# Reshaping a nanobody against a bacterial thioesterase

The target is a thioesterase from Gammaproteobacteria, an enzyme of the kind that hydrolyses thioester bonds. The site of interest spans its N-terminal strand, a nearby helix and the loop that follows, and a helix near the C-terminus.

Target sequence: MVVHQGVAHPNMCDIMGHMTTRYYVAMFDDASYHFLFKAFGWAGDHAQTEGVGWADVKHVIDYADEVGAGDLLEISAQLEKIGGKSLTVSYSMFNISRNNLAATLQSTSVYFDLTARKAIPITDAMRDQASTYLAPASP

Starting nanobody, 116 residues: EVQLVESGGGLVQAGGSLRLSCAASGSGLRIIEMGWYRQAPGKQRVVVASITSGGETTYSNSVKGRFTISRDNAKNTVYLQMNSLKPEDTAVYYCWLMGPGFPLYWGQGTQVTVSS

Numbering runs sequentially along each chain and follows no antibody scheme. Every structure here is predicted, and every binding outcome is computed from the modelled interface rather than measured.

## Step 1: Glutamine in place of Met98

My guess from the prediction is that glutamine in place of Met98, in the binder's CDR3 loop, weakens binding. The swap trades a greasy side chain for a polar amide, but neither version docks convincingly, so contacts cannot explain the drop. Methionine stays.

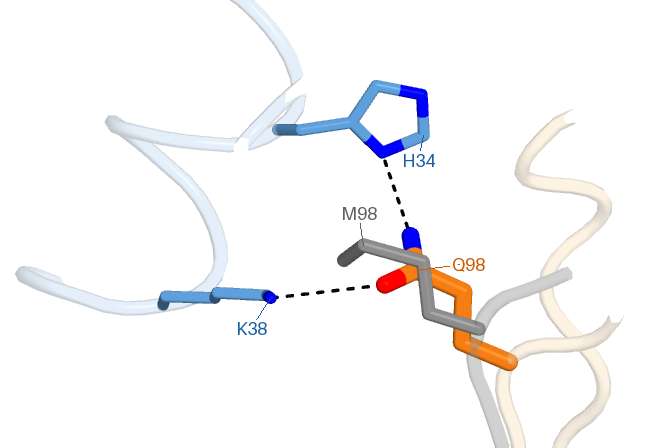
Glutamine (orange) in place of Met98 (gray), with target His34 and Lys38 in blue. In every panel, a dashed line is a polar contact in that particular model; some don't hold up in repeat predictions, and the text doesn't count them.

## Step 2: Phenylalanine in place of Leu104

Within the binder's CDR3, phenylalanine in place of Leu104 decreases predicted affinity. The ring is broader and stiffer than leucine, though there is still no dependable pose to show why that matters. The swap is dropped.

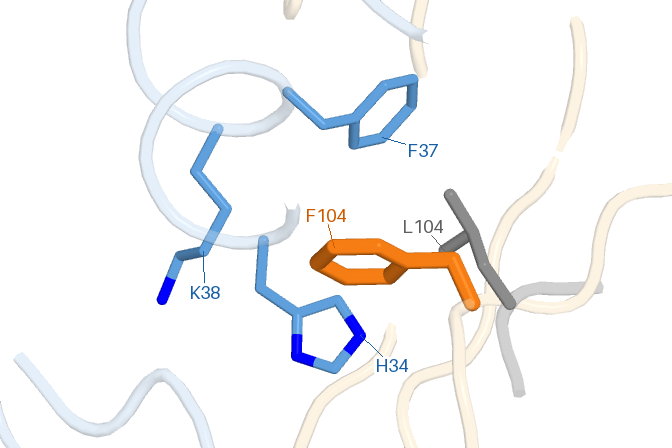
Phenylalanine in place of Leu104, with target His34, Phe37 and Lys38.

## Step 3: Positions 50 and 59

Taken together, isoleucine in place of Ser50 and lysine in place of Tyr59 are predicted to underperform the best design so far. These CDR2 swaps add a branched hydrophobic group and a positive charge. The binder's placement remains unresolved, leaving the cause unclear, and the starting design stands.

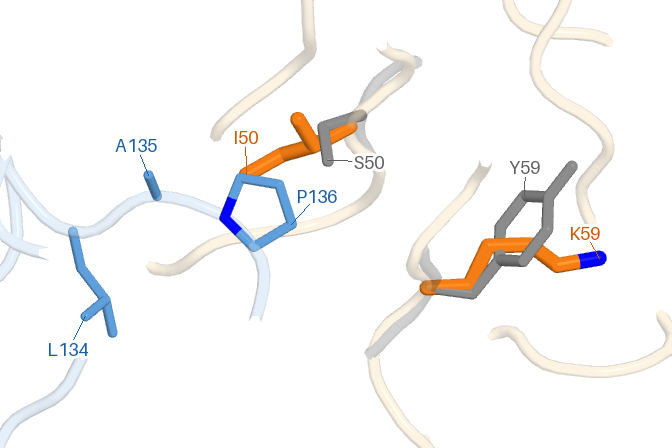
Isoleucine in place of Ser50 and lysine in place of Tyr59, with the old binder overlaid on the new pose and target Leu134, Ala135 and Pro136 shown.

## Step 4: Positions 98, 102 and 103

Isoleucine in place of Met98, tyrosine in place of Phe102 and arginine in place of Pro103, when built into CDR3, shift predicted binding sharply for the better. A well-defined pose appears, and all three carry forward.

The binder's Tyr102 lies against target Val3, His4, Gln5 and His34. It hydrogen bonds to the backbone of target Val2 and His4, while its own backbone bonds to His34. Tyrosine suits such a spot, offering a ring for packing and a hydroxyl for a strand's exposed backbone.

The binder's Ile98 only grazes target His34 and Lys38, and Arg103 makes no lasting contact, although losing proline may free the loop. No single swap can claim the gain.

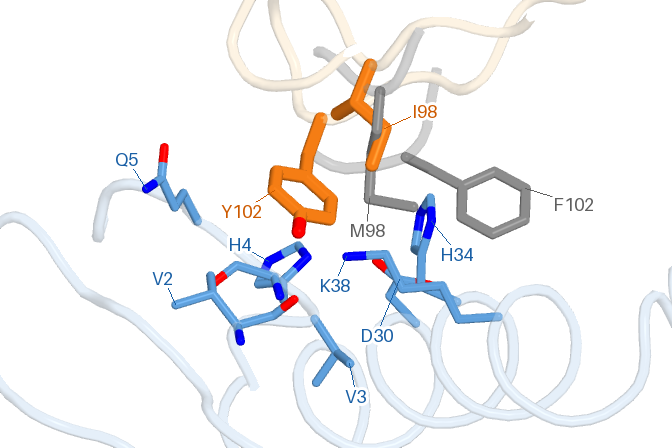
Tyrosine in place of Phe102 and isoleucine in place of Met98, with target Val2 through Gln5, His34 and Lys38.

## Step 5: Positions 58 and 102

With tryptophan in place of Thr58 and glutamate in place of Tyr102, predicted affinity is far lower, and the pose becomes uncertain. In CDR2, Thr58 only brushes target Thr132 and Tyr133. Trading the well-packed Tyr102 ring for a charge seems the likelier cause, though tryptophan's bulk may contribute. Neither is kept.

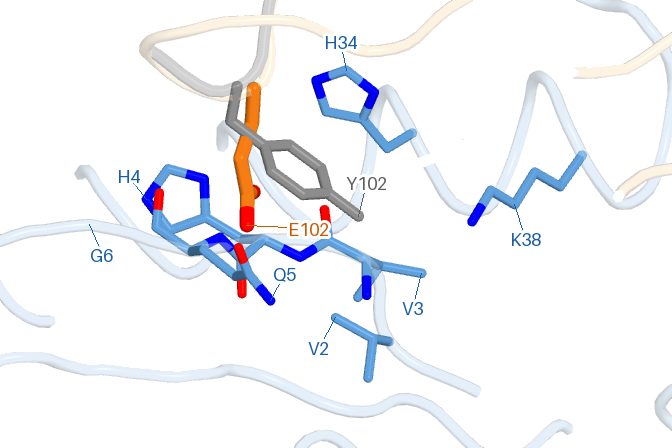
Glutamate in place of Tyr102, overlaid on the earlier pose, with target Val2 through Gly6, His34 and Lys38.

## Step 6: Positions 58, 59 and 104

Bearing valine in place of Thr58, serine in place of Tyr59 and threonine in place of Leu104, the binder is expected to bind far less strongly. Its Thr58 and Tyr59 merely skim target Thr132, whereas Leu104 rests on target Phe37. A shorter, polar threonine probably covers that ring poorly, but the variant has no clear pose to confirm this. All three are discarded.

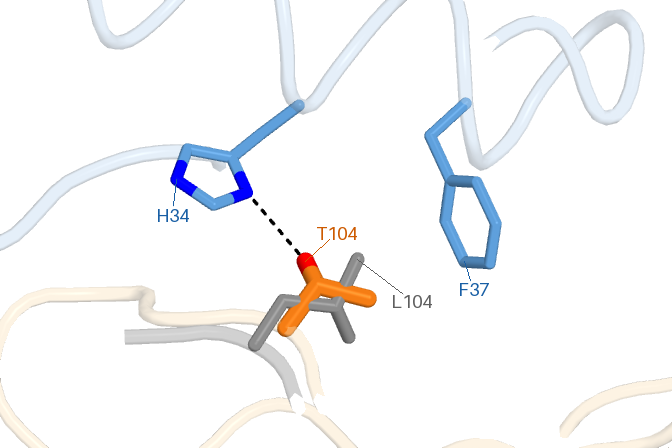
Threonine in place of Leu104, with target His34 and Phe37.

## Step 7: Positions 58, 59 and 102

Going by the model, my guess is that alanine in place of Thr58, phenylalanine in place of Tyr59 and threonine in place of Tyr102 greatly weaken binding. Docking becomes unreliable. Threonine retains a hydroxyl but presumably cannot span the target's first strand and His34 as tyrosine does. The peripheral CDR2 swaps may share the blame, and the step 4 design stays.

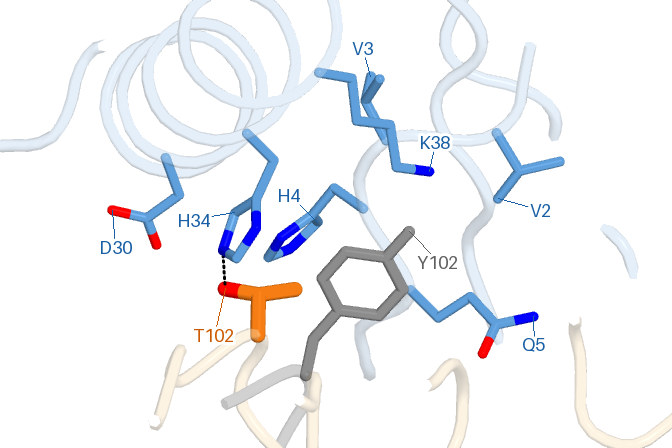
Threonine in place of Tyr102, with target Val2 through Gln5, Asp30, His34 and Lys38.

## Step 8: Methionine in place of Trp96

At the base of the binder's CDR3, methionine in place of Trp96 decreases predicted affinity steeply. Tryptophan presses against target Phe37, and this swap alone is enough to unsettle the pose. Methionine is hydrophobic too, which suggests that the position needs a broad, rigid surface as well. Tryptophan stays.

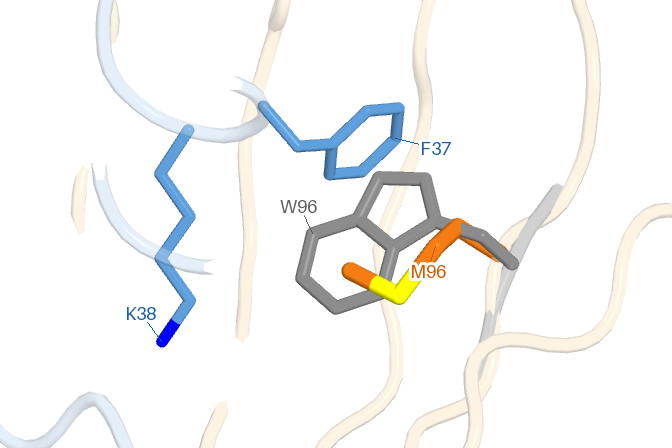
Methionine in place of Trp96, overlaid on the earlier pose, with target Phe37 and Lys38.

## Step 9: Phenylalanine in place of Ser50

On its own, phenylalanine in place of Ser50 is predicted to outperform the best design so far. The small CDR2 serine has no consistent partner, while the new ring reaches target Met1, Lys38 and Tyr133. It probably fills spare room among them, since even lysine offers a hydrocarbon stem to pack against.

The binder's Tyr102 loses its hydrogen bond to the backbone of target His4, but the balance is favorable and Phe50 carries forward.

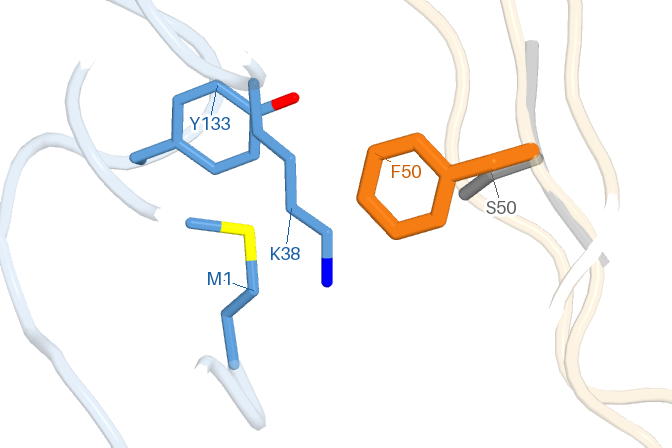
Phenylalanine in place of Ser50, with target Met1, Lys38 and Tyr133.

## Step 10: Positions 33, 102 and 104

Lysine in place of Glu33, methionine in place of Tyr102 and glycine in place of Leu104, when added to the best design so far, shift predicted binding heavily for the worse. In CDR1, Glu33 forms a salt bridge with target Lys38, which another lysine would be expected to repel. The other swaps remove the ring beside target His34 and a side chain covering target Phe37. Any of these could explain why no credible pose remains, and none is kept.

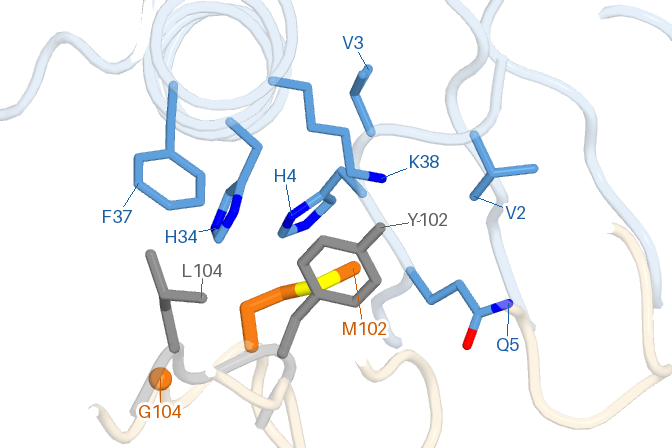
Methionine in place of Tyr102 and glycine in place of Leu104, overlaid on the earlier pose, with target Val2 through Gln5, His34, Phe37 and Lys38.

## Step 11: Positions 50, 98 and 102

After putting serine in place of Phe50, leucine in place of Ile98 and phenylalanine in place of Tyr102, computed affinity is much lower, with no settled pose. Serine gives up the packing gained in step 9, and phenylalanine lacks tyrosine's hydroxyl. The binder's Ile98 scarcely meets target His34, though its branching could influence loop shape. The step 9 design stands.

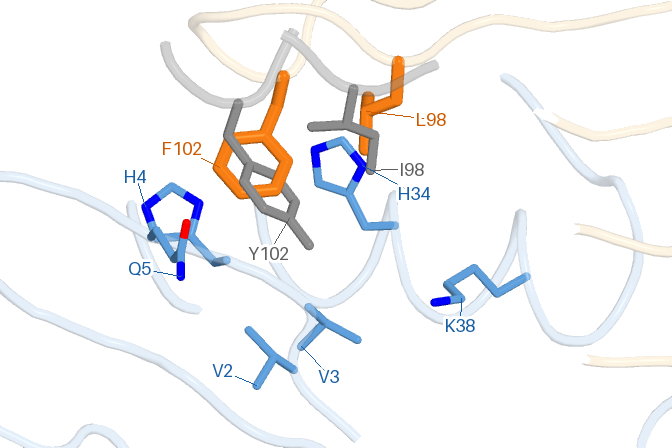
Phenylalanine in place of Tyr102 and leucine in place of Ile98, with target Val2 through Gln5, His34 and Lys38.

## Step 12: Positions 50 and 56

Carrying tryptophan in place of Phe50 and lysine in place of Glu56, the binder is predicted to bind more strongly. The larger ring meets the same target residues, Met1, Lys38 and Tyr133. Binder position 56 has no persistent contact before or after, so tryptophan is the likelier contributor, though a charge effect remains possible.

Elsewhere in the binder, Tyr102 gains a hydrogen bond to target Lys38, Trp106 settles against target Phe37, and Asn61 loses a hydrogen bond to target Ser131. Both swaps carry forward.

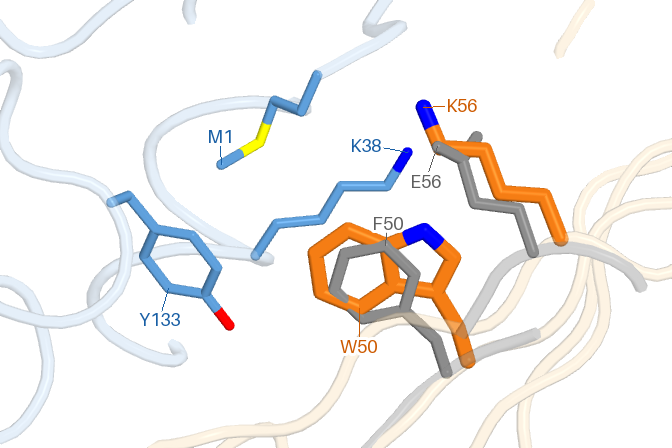
Tryptophan in place of Phe50 and lysine in place of Glu56, with target Met1, Lys38 and Tyr133.

## Step 13: Tyrosine in place of Trp96

My reading of the prediction is that tyrosine in place of Trp96 weakens binding severely. Where tryptophan meets target Phe37, tyrosine finds no stable contact. The pose shifts, and the binder's Tyr102 loses its hydrogen bond to target Lys38. Alongside step 8, this suggests that tryptophan's particular size and shape matter, and it is retained.

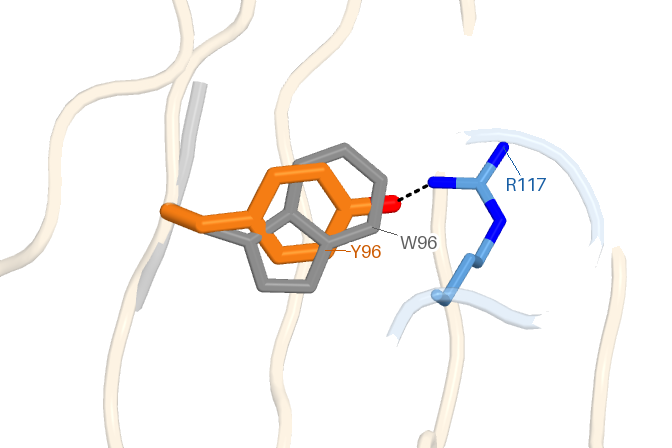
Tyrosine in place of Trp96, with the old binder overlaid on the new pose and target Arg117 shown.

## Step 14: Positions 50, 56 and 102

Within the binder, serine in place of Trp50, glutamate in place of Lys56 and phenylalanine in place of Tyr102 greatly decrease modelled affinity. Serine loses the packing against target Met1, Lys38 and Tyr133. Phenylalanine sits much as tyrosine does, but without the hydrogen bonds to target Lys38 and the Val2 backbone.

The binder's framework gains hydrogen bonds through Gln39, Gln44 and Arg45. However, Arg45 loses its salt bridge to target Asp45, and the binder's Asn61 loses packing and a backbone hydrogen bond with target Thr132. The swaps are dropped.

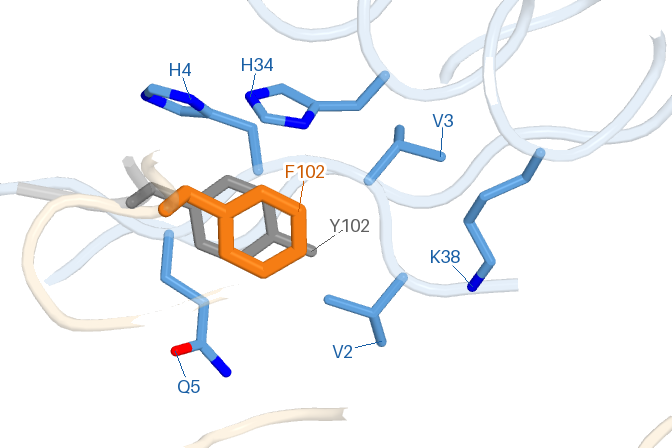
Phenylalanine in place of Tyr102, with target Val2 through Gln5, His34 and Lys38.

## Step 15: Positions 50, 102 and 104

As a set, tyrosine in place of Trp50, tryptophan in place of Tyr102 and glycine in place of Leu104 are predicted to fall far short of the best design so far. Glycine removes packing against target Phe37, and the new rings may fit their sites less well. Without a trustworthy pose or separate swaps, the causes stay tangled. None carries forward.

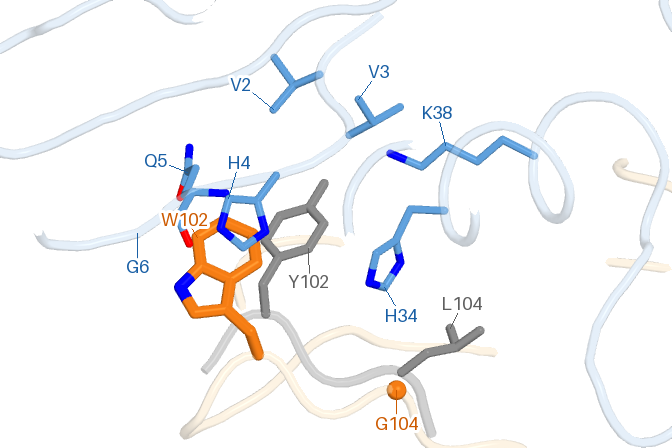
Tryptophan in place of Tyr102 and glycine in place of Leu104, overlaid on the earlier pose, with target Val2 through Gly6, His34, Phe37 and Lys38.

## Step 16: Arginine in place of Tyr102

Arginine in place of Tyr102, when introduced into the best design so far, makes predicted binding much less favorable and leaves the pose undefined. This swap isolates the position. Arginine can donate hydrogen bonds, but it probably cannot reproduce the ring's fit between the target's first strand and His34, and it may repel target Lys38. Tyrosine stays.

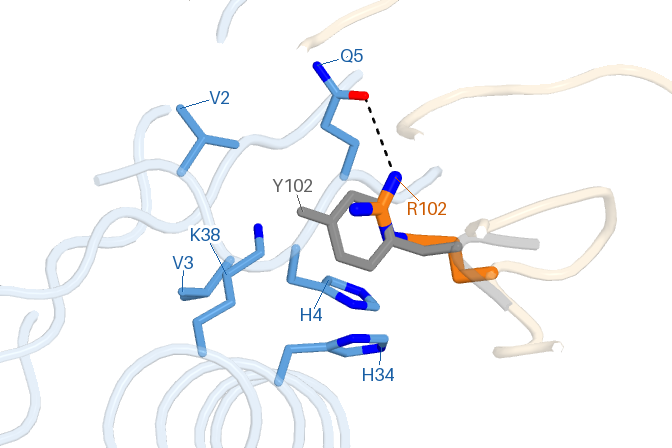
Arginine in place of Tyr102, with target Val2 through Gln5, His34 and Lys38.

## The resulting design

The best design overall comes from step 12, with Trp50, Lys56, Ile98, Tyr102 and Arg103 as its changes. It is predicted to bind far better than the start, through a confidently modelled interface.

Final sequence: EVQLVESGGGLVQAGGSLRLSCAASGSGLRIIEMGWYRQAPGKQRVVVAWITSGGKTTYSNSVKGRFTISRDNAKNTVYLQMNSLKPEDTAVYYCWLIGPGYRLYWGQGTQVTVSS

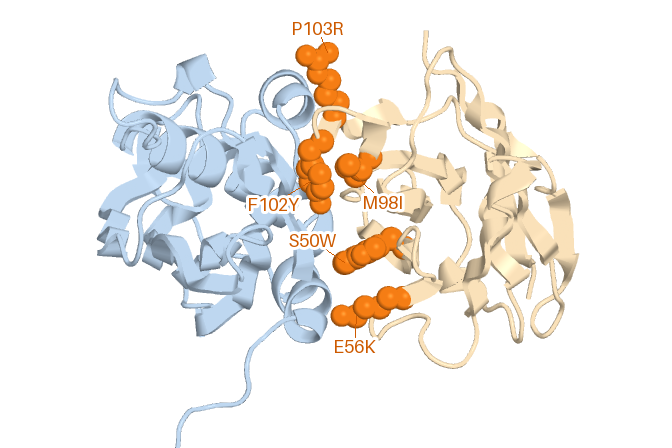
The whole final complex, with the target pale blue, the binder pale orange and side chains that differ from the start as orange spheres.

## What this target wants

The predictions favor tyrosine at binder position 102, packing between the target's first strand and His34 while supplying hydrogen bonds. At binder position 50, they favor a large aromatic against target Met1, Lys38 and Tyr133. Phenylalanine helps on its own, and the best design has tryptophan.

They also favor hydrophobic cover for target Phe37, supplied by the binder's Trp96 and Leu104 with framework Tyr37, Val47 and Trp106. Around this packing, the binder's Glu33 and Arg45 form salt bridges with target Lys38 and Asp45 respectively, and its Asn61 hydrogen bonds to target Thr132.

The clearest things to avoid in the binder are methionine or tyrosine at 96 and arginine at 102. Other replacements for Tyr102, shrinking Leu104 and reversing the charge of Glu33 also fare badly in the predictions, though each appears only alongside other swaps.